# An antibody Fv against the PRC barrel of RimM

A phenylalanine on a β-strand, two places along from an aspartate, is the landmark of this site on the PRC barrel domain of ribosome maturation factor RimM from Clavibacter sepedonicus. The site also includes an accessible strand edge and a nonpolar patch rich in proline.

Target sequence: PDAWYDHQLVGLKVLRDGVEVGTVSLVDHFPAQDLLHVDTPSGTVLVPFVQAIVPSVDVEAGTLVITPPLGL

Starting Fv: VH: QVQLQQPGAELVKPGASVKVSCKASGYTDDFFLFYWVKQRPGQGLEWIGRILALSGAANYNQKFKGKATLTVDKSSSTAYMQLSSLTSEDSAVYYCAIAKAFTPVNLSYWGQGTSVTVSS VL: DIVMTQSQKFMSTSVGDRVSVTCKASQNVNKYLAWYQQKPGQSPKALIYSASNRLSGVPDRFTGSGSGTDFTLTISNVQSEDLAEYFCQQSLGGVHTFGAGTKLELK

Predicted starting complex, target first:
């Protein structure tokens, strides 16, 4: 299924436009939606864990792709 | 830059309900995470819950389940907290605070607080 | 729920001193610990997030340290405007609990 355990997500390298921007440090759980905490050089940022923002997760490669909305 | 506007005071009767608003201005997308905090006079801070503006999904402190209901109106960037079945224990200052997605996670924007007084 | 314990309710200090406010979590919260300052009649103000990251505009005399269960907010060269109440808060769990607070008073 499209569900992952926290330990599969924590530690993944986060890519934006093919460039590593940070690392997943925590999965923050809400009913029916999660937020990822991503450690970046400028601090930890929140990333909504939804298909439109996180289109792909590759646990084997150790990567997760984000596509923030325009202007973010 | 982002400002949070709350009503200053609400005077309510025991057994009634009150709905406290928290309007965020200066930014209008739906990636706000609204937090609500209770503080009785001379006491510390109690976390009530938080709501994600994107989906309306909320987490609650178990102590406040059944007492507080959090909602959000994305079109007006306004969060609401309804307190039900009010008693004197609910008399307190209630703060909202905000975190934004894709920025360093922190609660750096706080409302000025709403003083709710429950009296007959 | 994760209980956050600030063992001292009051701490006396003098301008120019170095003080340390402690916070202990009932279980491992990793780095997910924030510090807030509150002055009488005012809203809380965030100082530190993720245990050690200072927010923009917070003087560098405020330093957060620790991880896991034991955390410290250190104020070097205390100024009169630092006389306030300080709260820790954990954000690892679904319920984000605060410590009971530590009030810093002028000696």

All structures and outcomes here are predictions from a structural model, plausible but unverified by experiment. Binder residues carry H: or L: for the heavy or light chain, and target residues have no prefix. Numbering is sequential along each chain and follows no antibody scheme.

At the start, CDR-H1 and CDR-H2 gather around that phenylalanine, F30. CDR-H3 pairs with the target backbone at T44 and L46, while the light chain meets S25, L26 and D39. Each mutant is made from, and compared with, the best design so far, called the reference.

## 1. H:T103E

What H:T103E does to predicted binding, relative to the starting design, is essentially nothing. Threonine at this CDR-H3 position only grazes T44, V45 and L46, and glutamate does the same, so the new charge probably has little to act on. The edit is not kept.

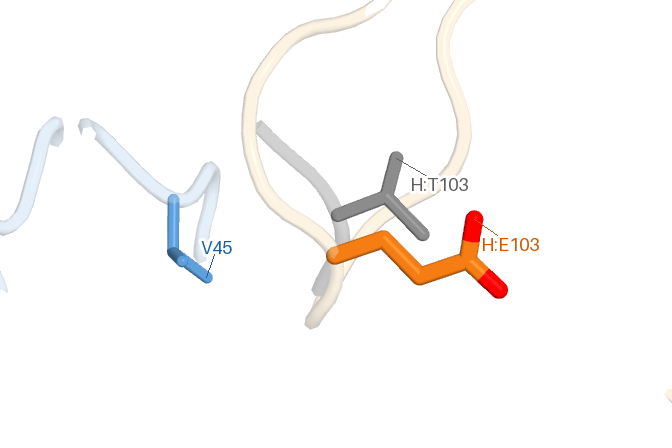
H:T103E beside V45, with the old side chain in gray, the new one in orange and the target in blue. Each close-up shows one of several predicted models, with close polar atoms joined by dashes; the discussion ignores those that don't recur across predictions.

## 2. H:N59L

With the reference as the baseline, H:N59L lowers predicted affinity. The CDR-H2 asparagine rests against F30, a seemingly suitable neighbour for leucine. The mutant cannot be placed reliably on the target, however, so its contacts offer no explanation. Asparagine stays.

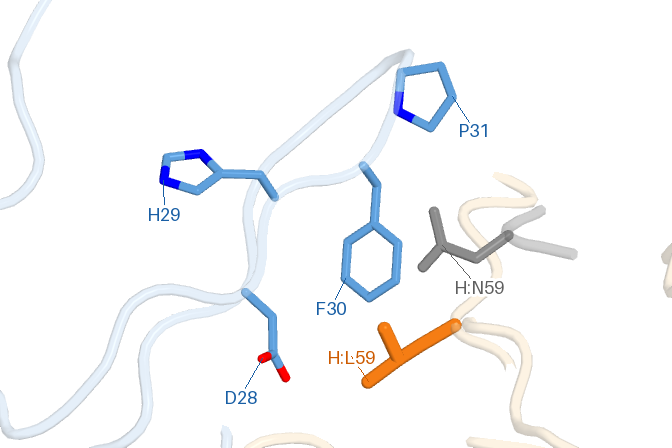
H:N59L with target residues D28, H29, F30 and P31.

## 3. H:L54G

Given H:L54G, the model expects binding that is about the same. The CDR-H2 leucine lies against P48, whereas glycine makes no consistent contact; elsewhere, H:V105 picks up V45. The leucine's contribution seems small or easily offset, and the reference stands.

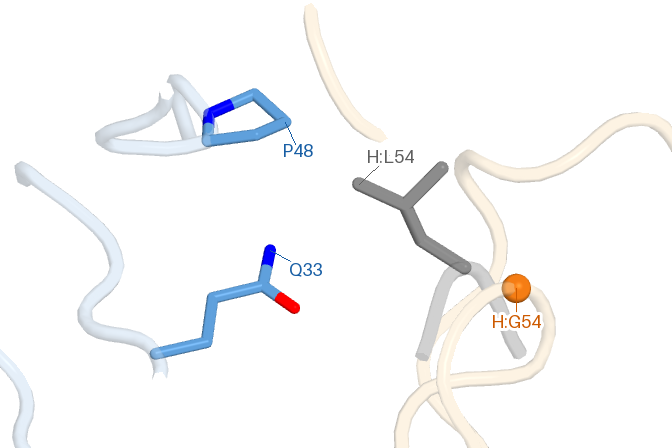
H:L54G with target residues Q33 and P48.

## 4. L:L92N

L:L92N does essentially nothing to modelled binding. The CDR-L3 leucine sits against L26, which asparagine only brushes, and H:V105 again gains V45. This nonpolar contact on the light chain appears dispensable, but the edit brings no advantage and is left behind.

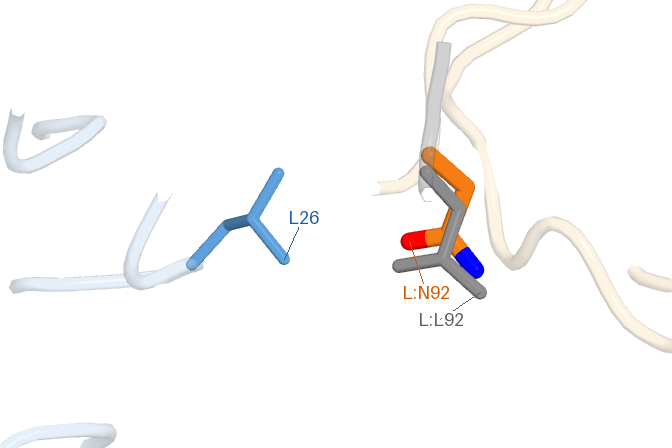
L:L92N beside target residue L26.

## 5. H:L33R

Against the reference, H:L33R sharply lowers predicted affinity. Leucine in CDR-H1 gives F30 a nonpolar surface to lie on, and with arginine no dependable binding geometry emerges. A long, charged side chain is probably hard to bury beside the ring. Leucine is retained.

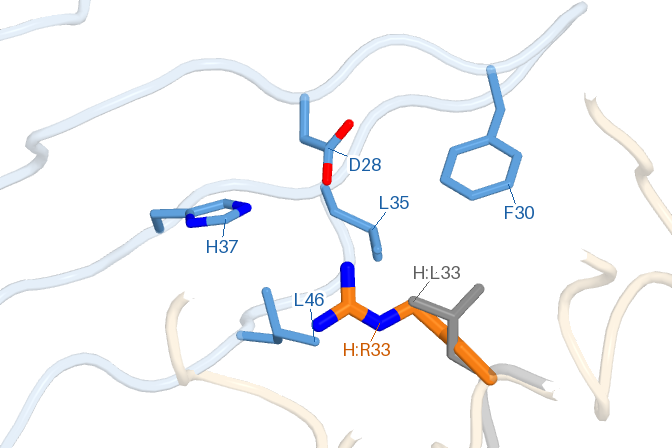
H:L33R laid onto the earlier design's pose, with target residues D28, F30, L35, H37 and L46.

## 6. H:F102Y

Given H:F102Y, the model expects diminished binding. The CDR-H3 phenylalanine makes a backbone-to-backbone hydrogen bond with L46 and nestles among V47, P48, I53, P68, P69 and L72. The tyrosine mutant's placement is uncertain, but a hydroxyl in such nonpolar surroundings would plausibly shed water without finding a partner. Phenylalanine stays.

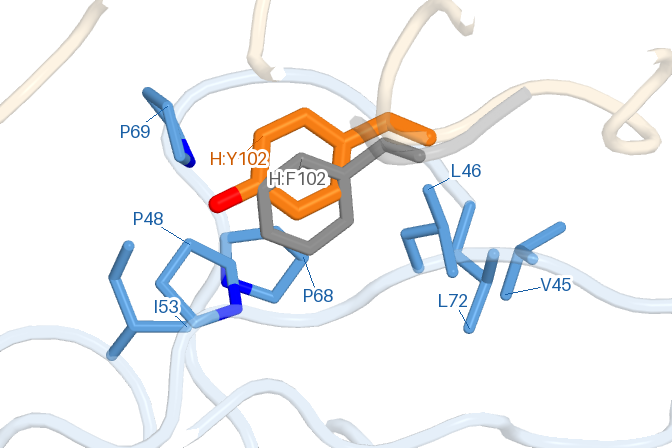
H:F102Y among target residues V45, L46, P48, I53, P68, P69 and L72.

## 7. H:R50V

The predicted effect of H:R50V is to reduce binding. This CDR-H2 arginine forms a salt bridge with D28 and also leans on F30. Valine has neither its charge nor its reach, a likely reason for the loss, although the mutant yields no trustworthy pose to inspect. The edit is dropped.

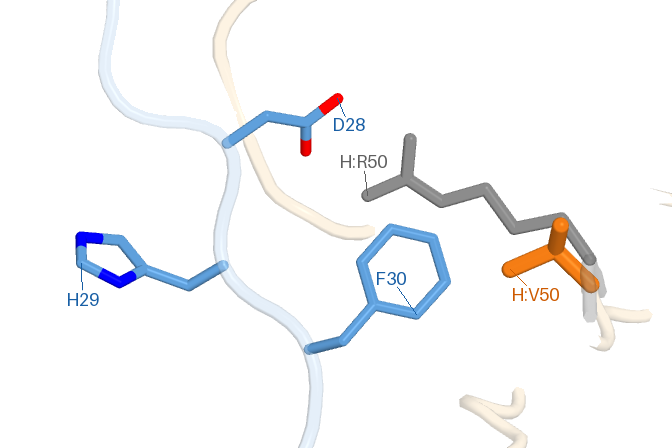
H:R50V laid onto the earlier design's pose, with target residues D28, H29 and F30.

## 8. H:F31Y

With the reference as the baseline, H:F31Y raises predicted affinity. Both rings at this CDR-H1 position touch P48, I53 and P69, so the contacts do not explain the gain. The hydroxyl may remain in water while the ring keeps its nonpolar partners. This mutant becomes the reference.

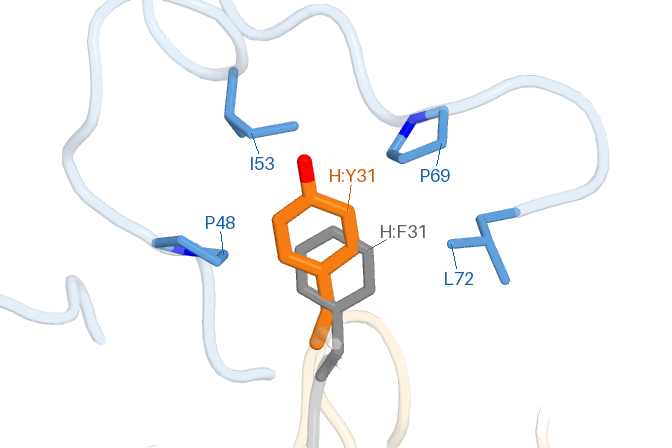
H:F31Y with target residues P48, I53, P69 and L72.

## 9. H:N59D

Given H:N59D, binding is expected to weaken. In the current reference, asparagine touches F30 and hydrogen-bonds to the backbone of H29. Aspartate keeps the first contact and loses the second, plausibly because a carboxylate cannot donate a hydrogen bond; neither can the leucine side chain tried earlier. Nearby, H:L52 loses L35 and H:L54 gains V50. Asparagine again stays.

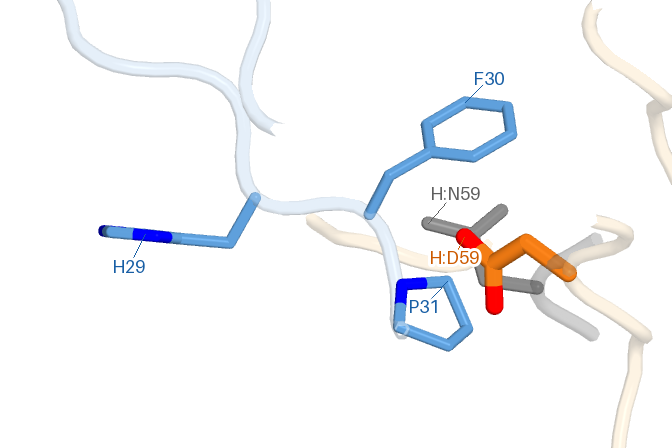
H:N59D with target residues H29, F30 and P31.

## 10. H:A101L

What H:A101L does to predicted binding is improve it greatly. Alanine in CDR-H3 reaches only P48, while leucine spans L46 and P48, probably covering nonpolar surface that a methyl group leaves open.

The wider interface also adjusts and may share in the gain. H:A57 meets F30, L:Y32 hydrogen-bonds to D39, and L:N53 bonds to the backbone of S42. Meanwhile H:Y31 leaves P48 and I53, and L:Y32 leaves L26. The edit is carried forward.

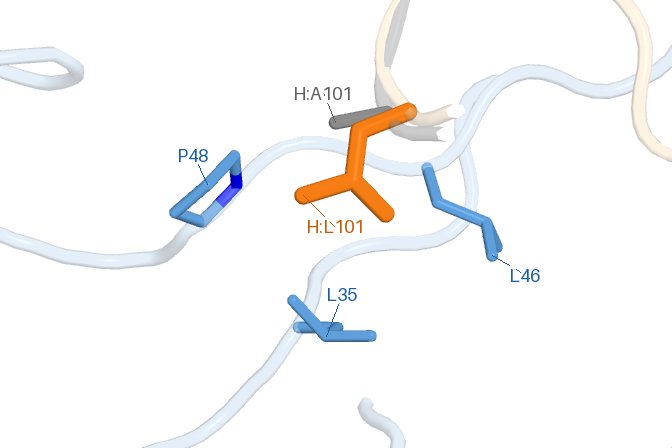
H:A101L with target residues L35, L46 and P48.

## 11. H:V105T

H:V105T keeps computed affinity near that of the new reference. The CDR-H3 valine lies against T44 and L46 and shares a backbone hydrogen bond with T44. Threonine merely skims T44, and L:Y32 loses its bond to D39. The contacts do not show why these losses cost so little. Valine remains.

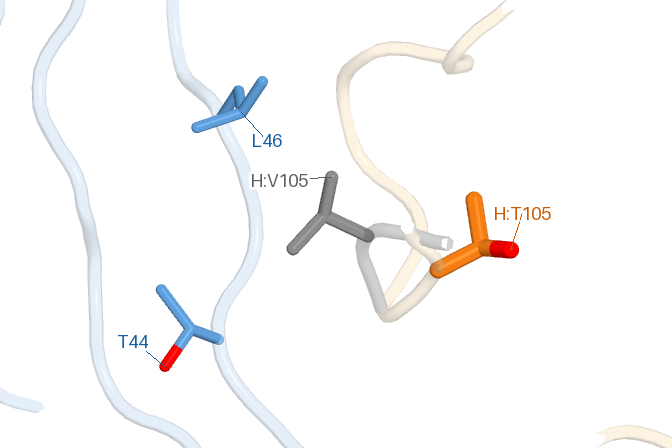
H:V105T with target residues T44 and L46.

## 12. H:L52W

Given H:L52W, the model expects much weaker binding. Tryptophan keeps the CDR-H2 leucine's contacts with F30, Q33 and L35 and adds P48. Elsewhere, H:L101 gains L35, L:Y32 regains L26, and L:K31 forms a salt bridge with D39.

However, H:P104 leaves S42, and the hydrogen bonds from L:Y32 to D39 and from L:N53 to S42 disappear. The bulky indole may shift the seating of the Fv in a way that added contacts cannot repay. The edit is discarded.

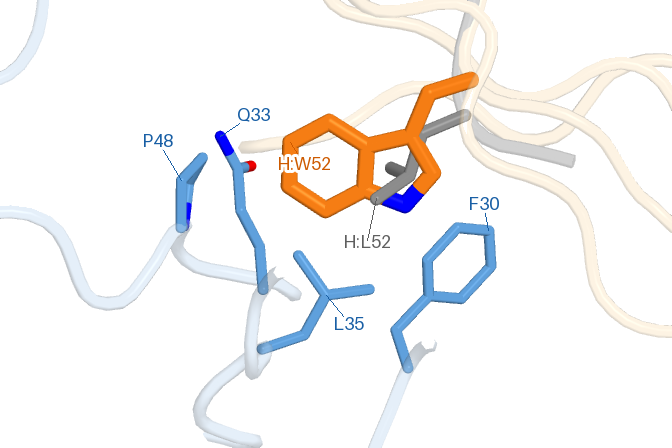
H:L52W with target residues F30, Q33, L35 and P48.

## 13. H:P104T

Relative to the reference, H:P104T reduces modelled binding. The CDR-H3 proline fits against S42 and V45, whereas threonine only brushes the stretch from S42 to V45. L:N53 loses its bond to S42, although H:L33 and H:L101 gain L35. Proline's ring may hold the loop in a shape that suits this strand, and it is retained.

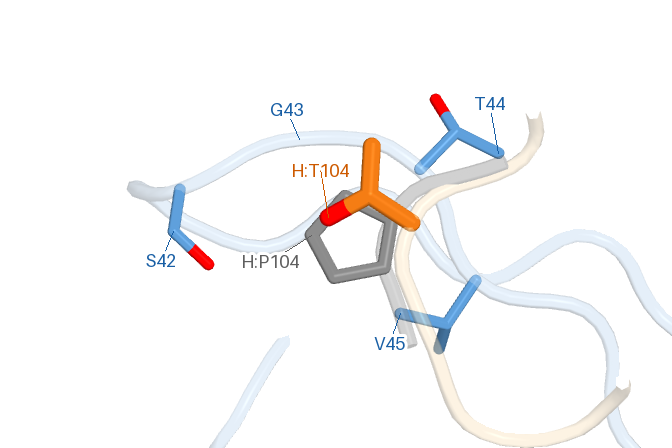
H:P104T with target residues S42, G43, T44 and V45.

## 14. L:N30R

With the reference as the baseline, L:N30R raises predicted affinity. Asparagine in CDR-L1 scarcely reaches D39, while arginine hydrogen-bonds to the backbone of S25. Its neighbour L:Y32 exchanges a hydrogen bond to D39 for one to H37 and settles against L26 and H37. The longer donor and the repositioned tyrosine plausibly both help. This mutant becomes the reference.

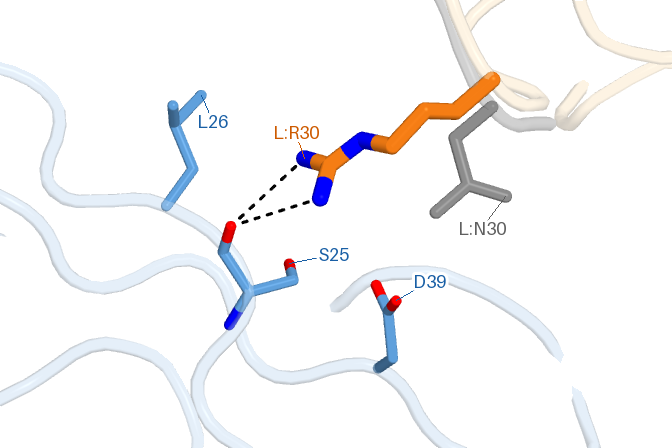
L:N30R with target residues S25, L26 and D39.

## 15. L:N53K

Given L:N53K, expected binding is essentially unaltered. The CDR-L2 asparagine hydrogen-bonds to the backbone of S42; lysine bonds to that of P41 instead and lies along S42 and G43. The exchange looks roughly even, and the reference stands.

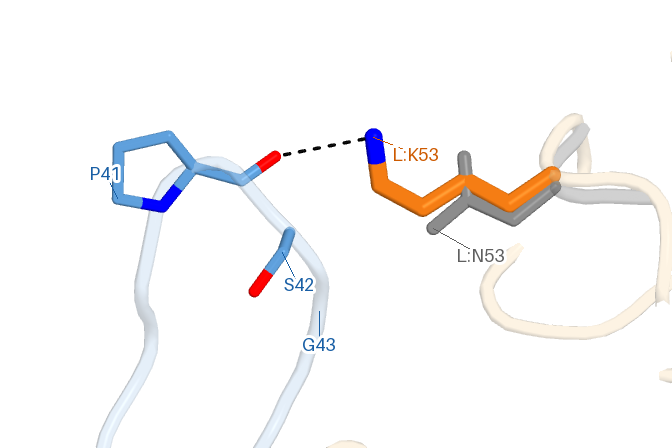
L:N53K with target residues P41, S42 and G43.

## 16. H:T103E

H:T103E, now made in the current reference, again does essentially nothing to predicted binding. Either side chain has only glancing contact with T44, V45 and L46, so the intervening edits seem to have given this position no new role. Threonine stays.

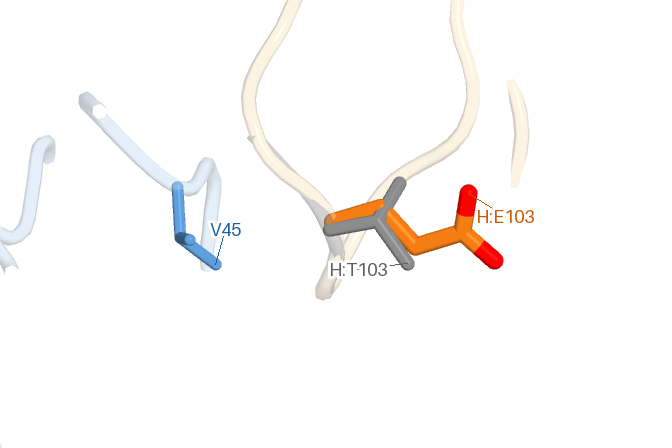
H:T103E beside target residue V45.

## 17. H:P104W

Against the reference, H:P104W greatly lowers computed affinity. Proline now touches S42, G43 and V45. Tryptophan, though much larger, keeps only S42 and G43, while H:L101 gains L35. As with threonine, the loop probably loses a useful constraint, and the bulk may add a further penalty. The edit is not kept.

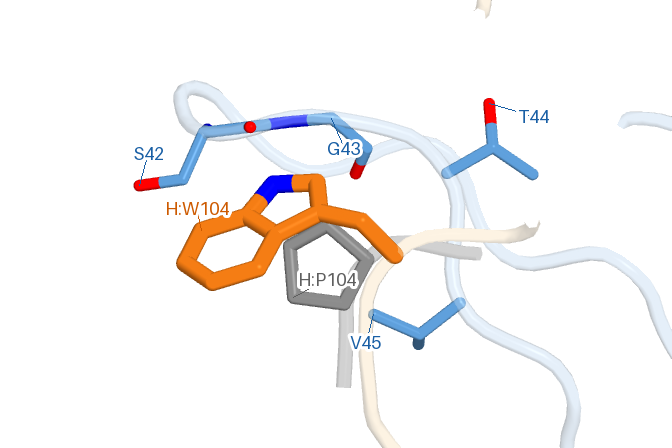
H:P104W with target residues S42, G43, T44 and V45.

## 18. H:P104H

Given H:P104H, the model expects diminished binding. Histidine keeps S42 and V45 but gives up G43; H:Y31 loses L72, and H:L101 gains L35. Threonine, tryptophan and histidine each lose different contacts here, which suggests that proline's compact, rigid shape matters more than any single partner. Proline remains.

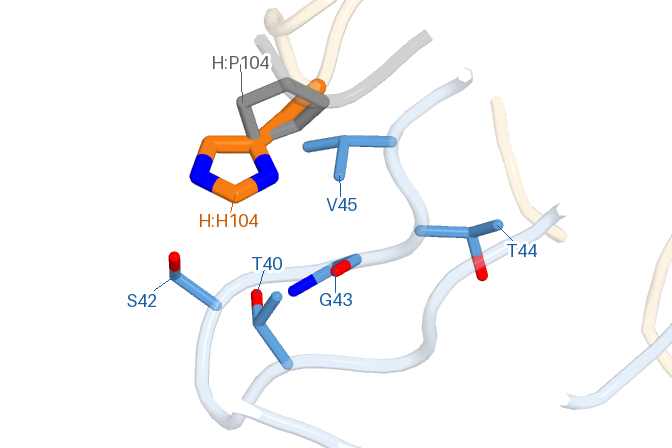
H:P104H with target residues T40, S42, G43, T44 and V45.

## The resulting design

The best design carries H:F31Y, H:A101L and L:N30R. It is predicted to bind far better than the starting Fv, and its interface is modelled with confidence.

Final Fv: VH: QVQLQQPGAELVKPGASVKVSCKASGYTDDYFLFYWVKQRPGQGLEWIGRILALSGAANYNQKFKGKATLTVDKSSSTAYMQLSSLTSEDSAVYYCAIAKLFTPVNLSYWGQGTSVTVSS VL: DIVMTQSQKFMSTSVGDRVSVTCKASQNVRKYLAWYQQKPGQSPKALIYSASNRLSGVPDRFTGSGSGTDFTLTISNVQSEDLAEYFCQQSLGGVHTFGAGTKLELK

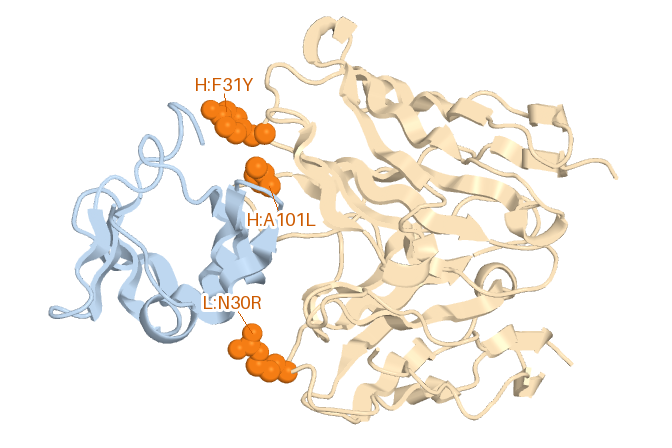
The final complex, with the target in pale blue, the binder in pale orange and the side chains that differ from the start as orange spheres.

## What this target wants

Around F30, the predictions favor moderately sized nonpolar side chains, H:L33 and H:L52, bordered by specific polar partners: H:R50 for the charge of D28 and the amide of H:N59 for the backbone of H29.

Along the strand edge and the nonpolar patch, they favor leucine at H:101 to cover L46 and P48, phenylalanine at H:102, and proline at H:104. Tyrosine is preferred to phenylalanine at H:31, near P69 and L72, the reverse of the preference at H:102. On the light chain, arginine at L:30 supplies a long donor for the backbone of S25, with L:Y32 engaging H37 beside it.

The edits tried at H:54, H:103, H:105, L:53 and L:92 make little predicted difference. The predictions argue against arginine at H:33, tryptophan's bulk at H:52, a hydroxyl on H:F102, and giving up the charge of H:R50, the amide of H:N59 or the ring of H:P104.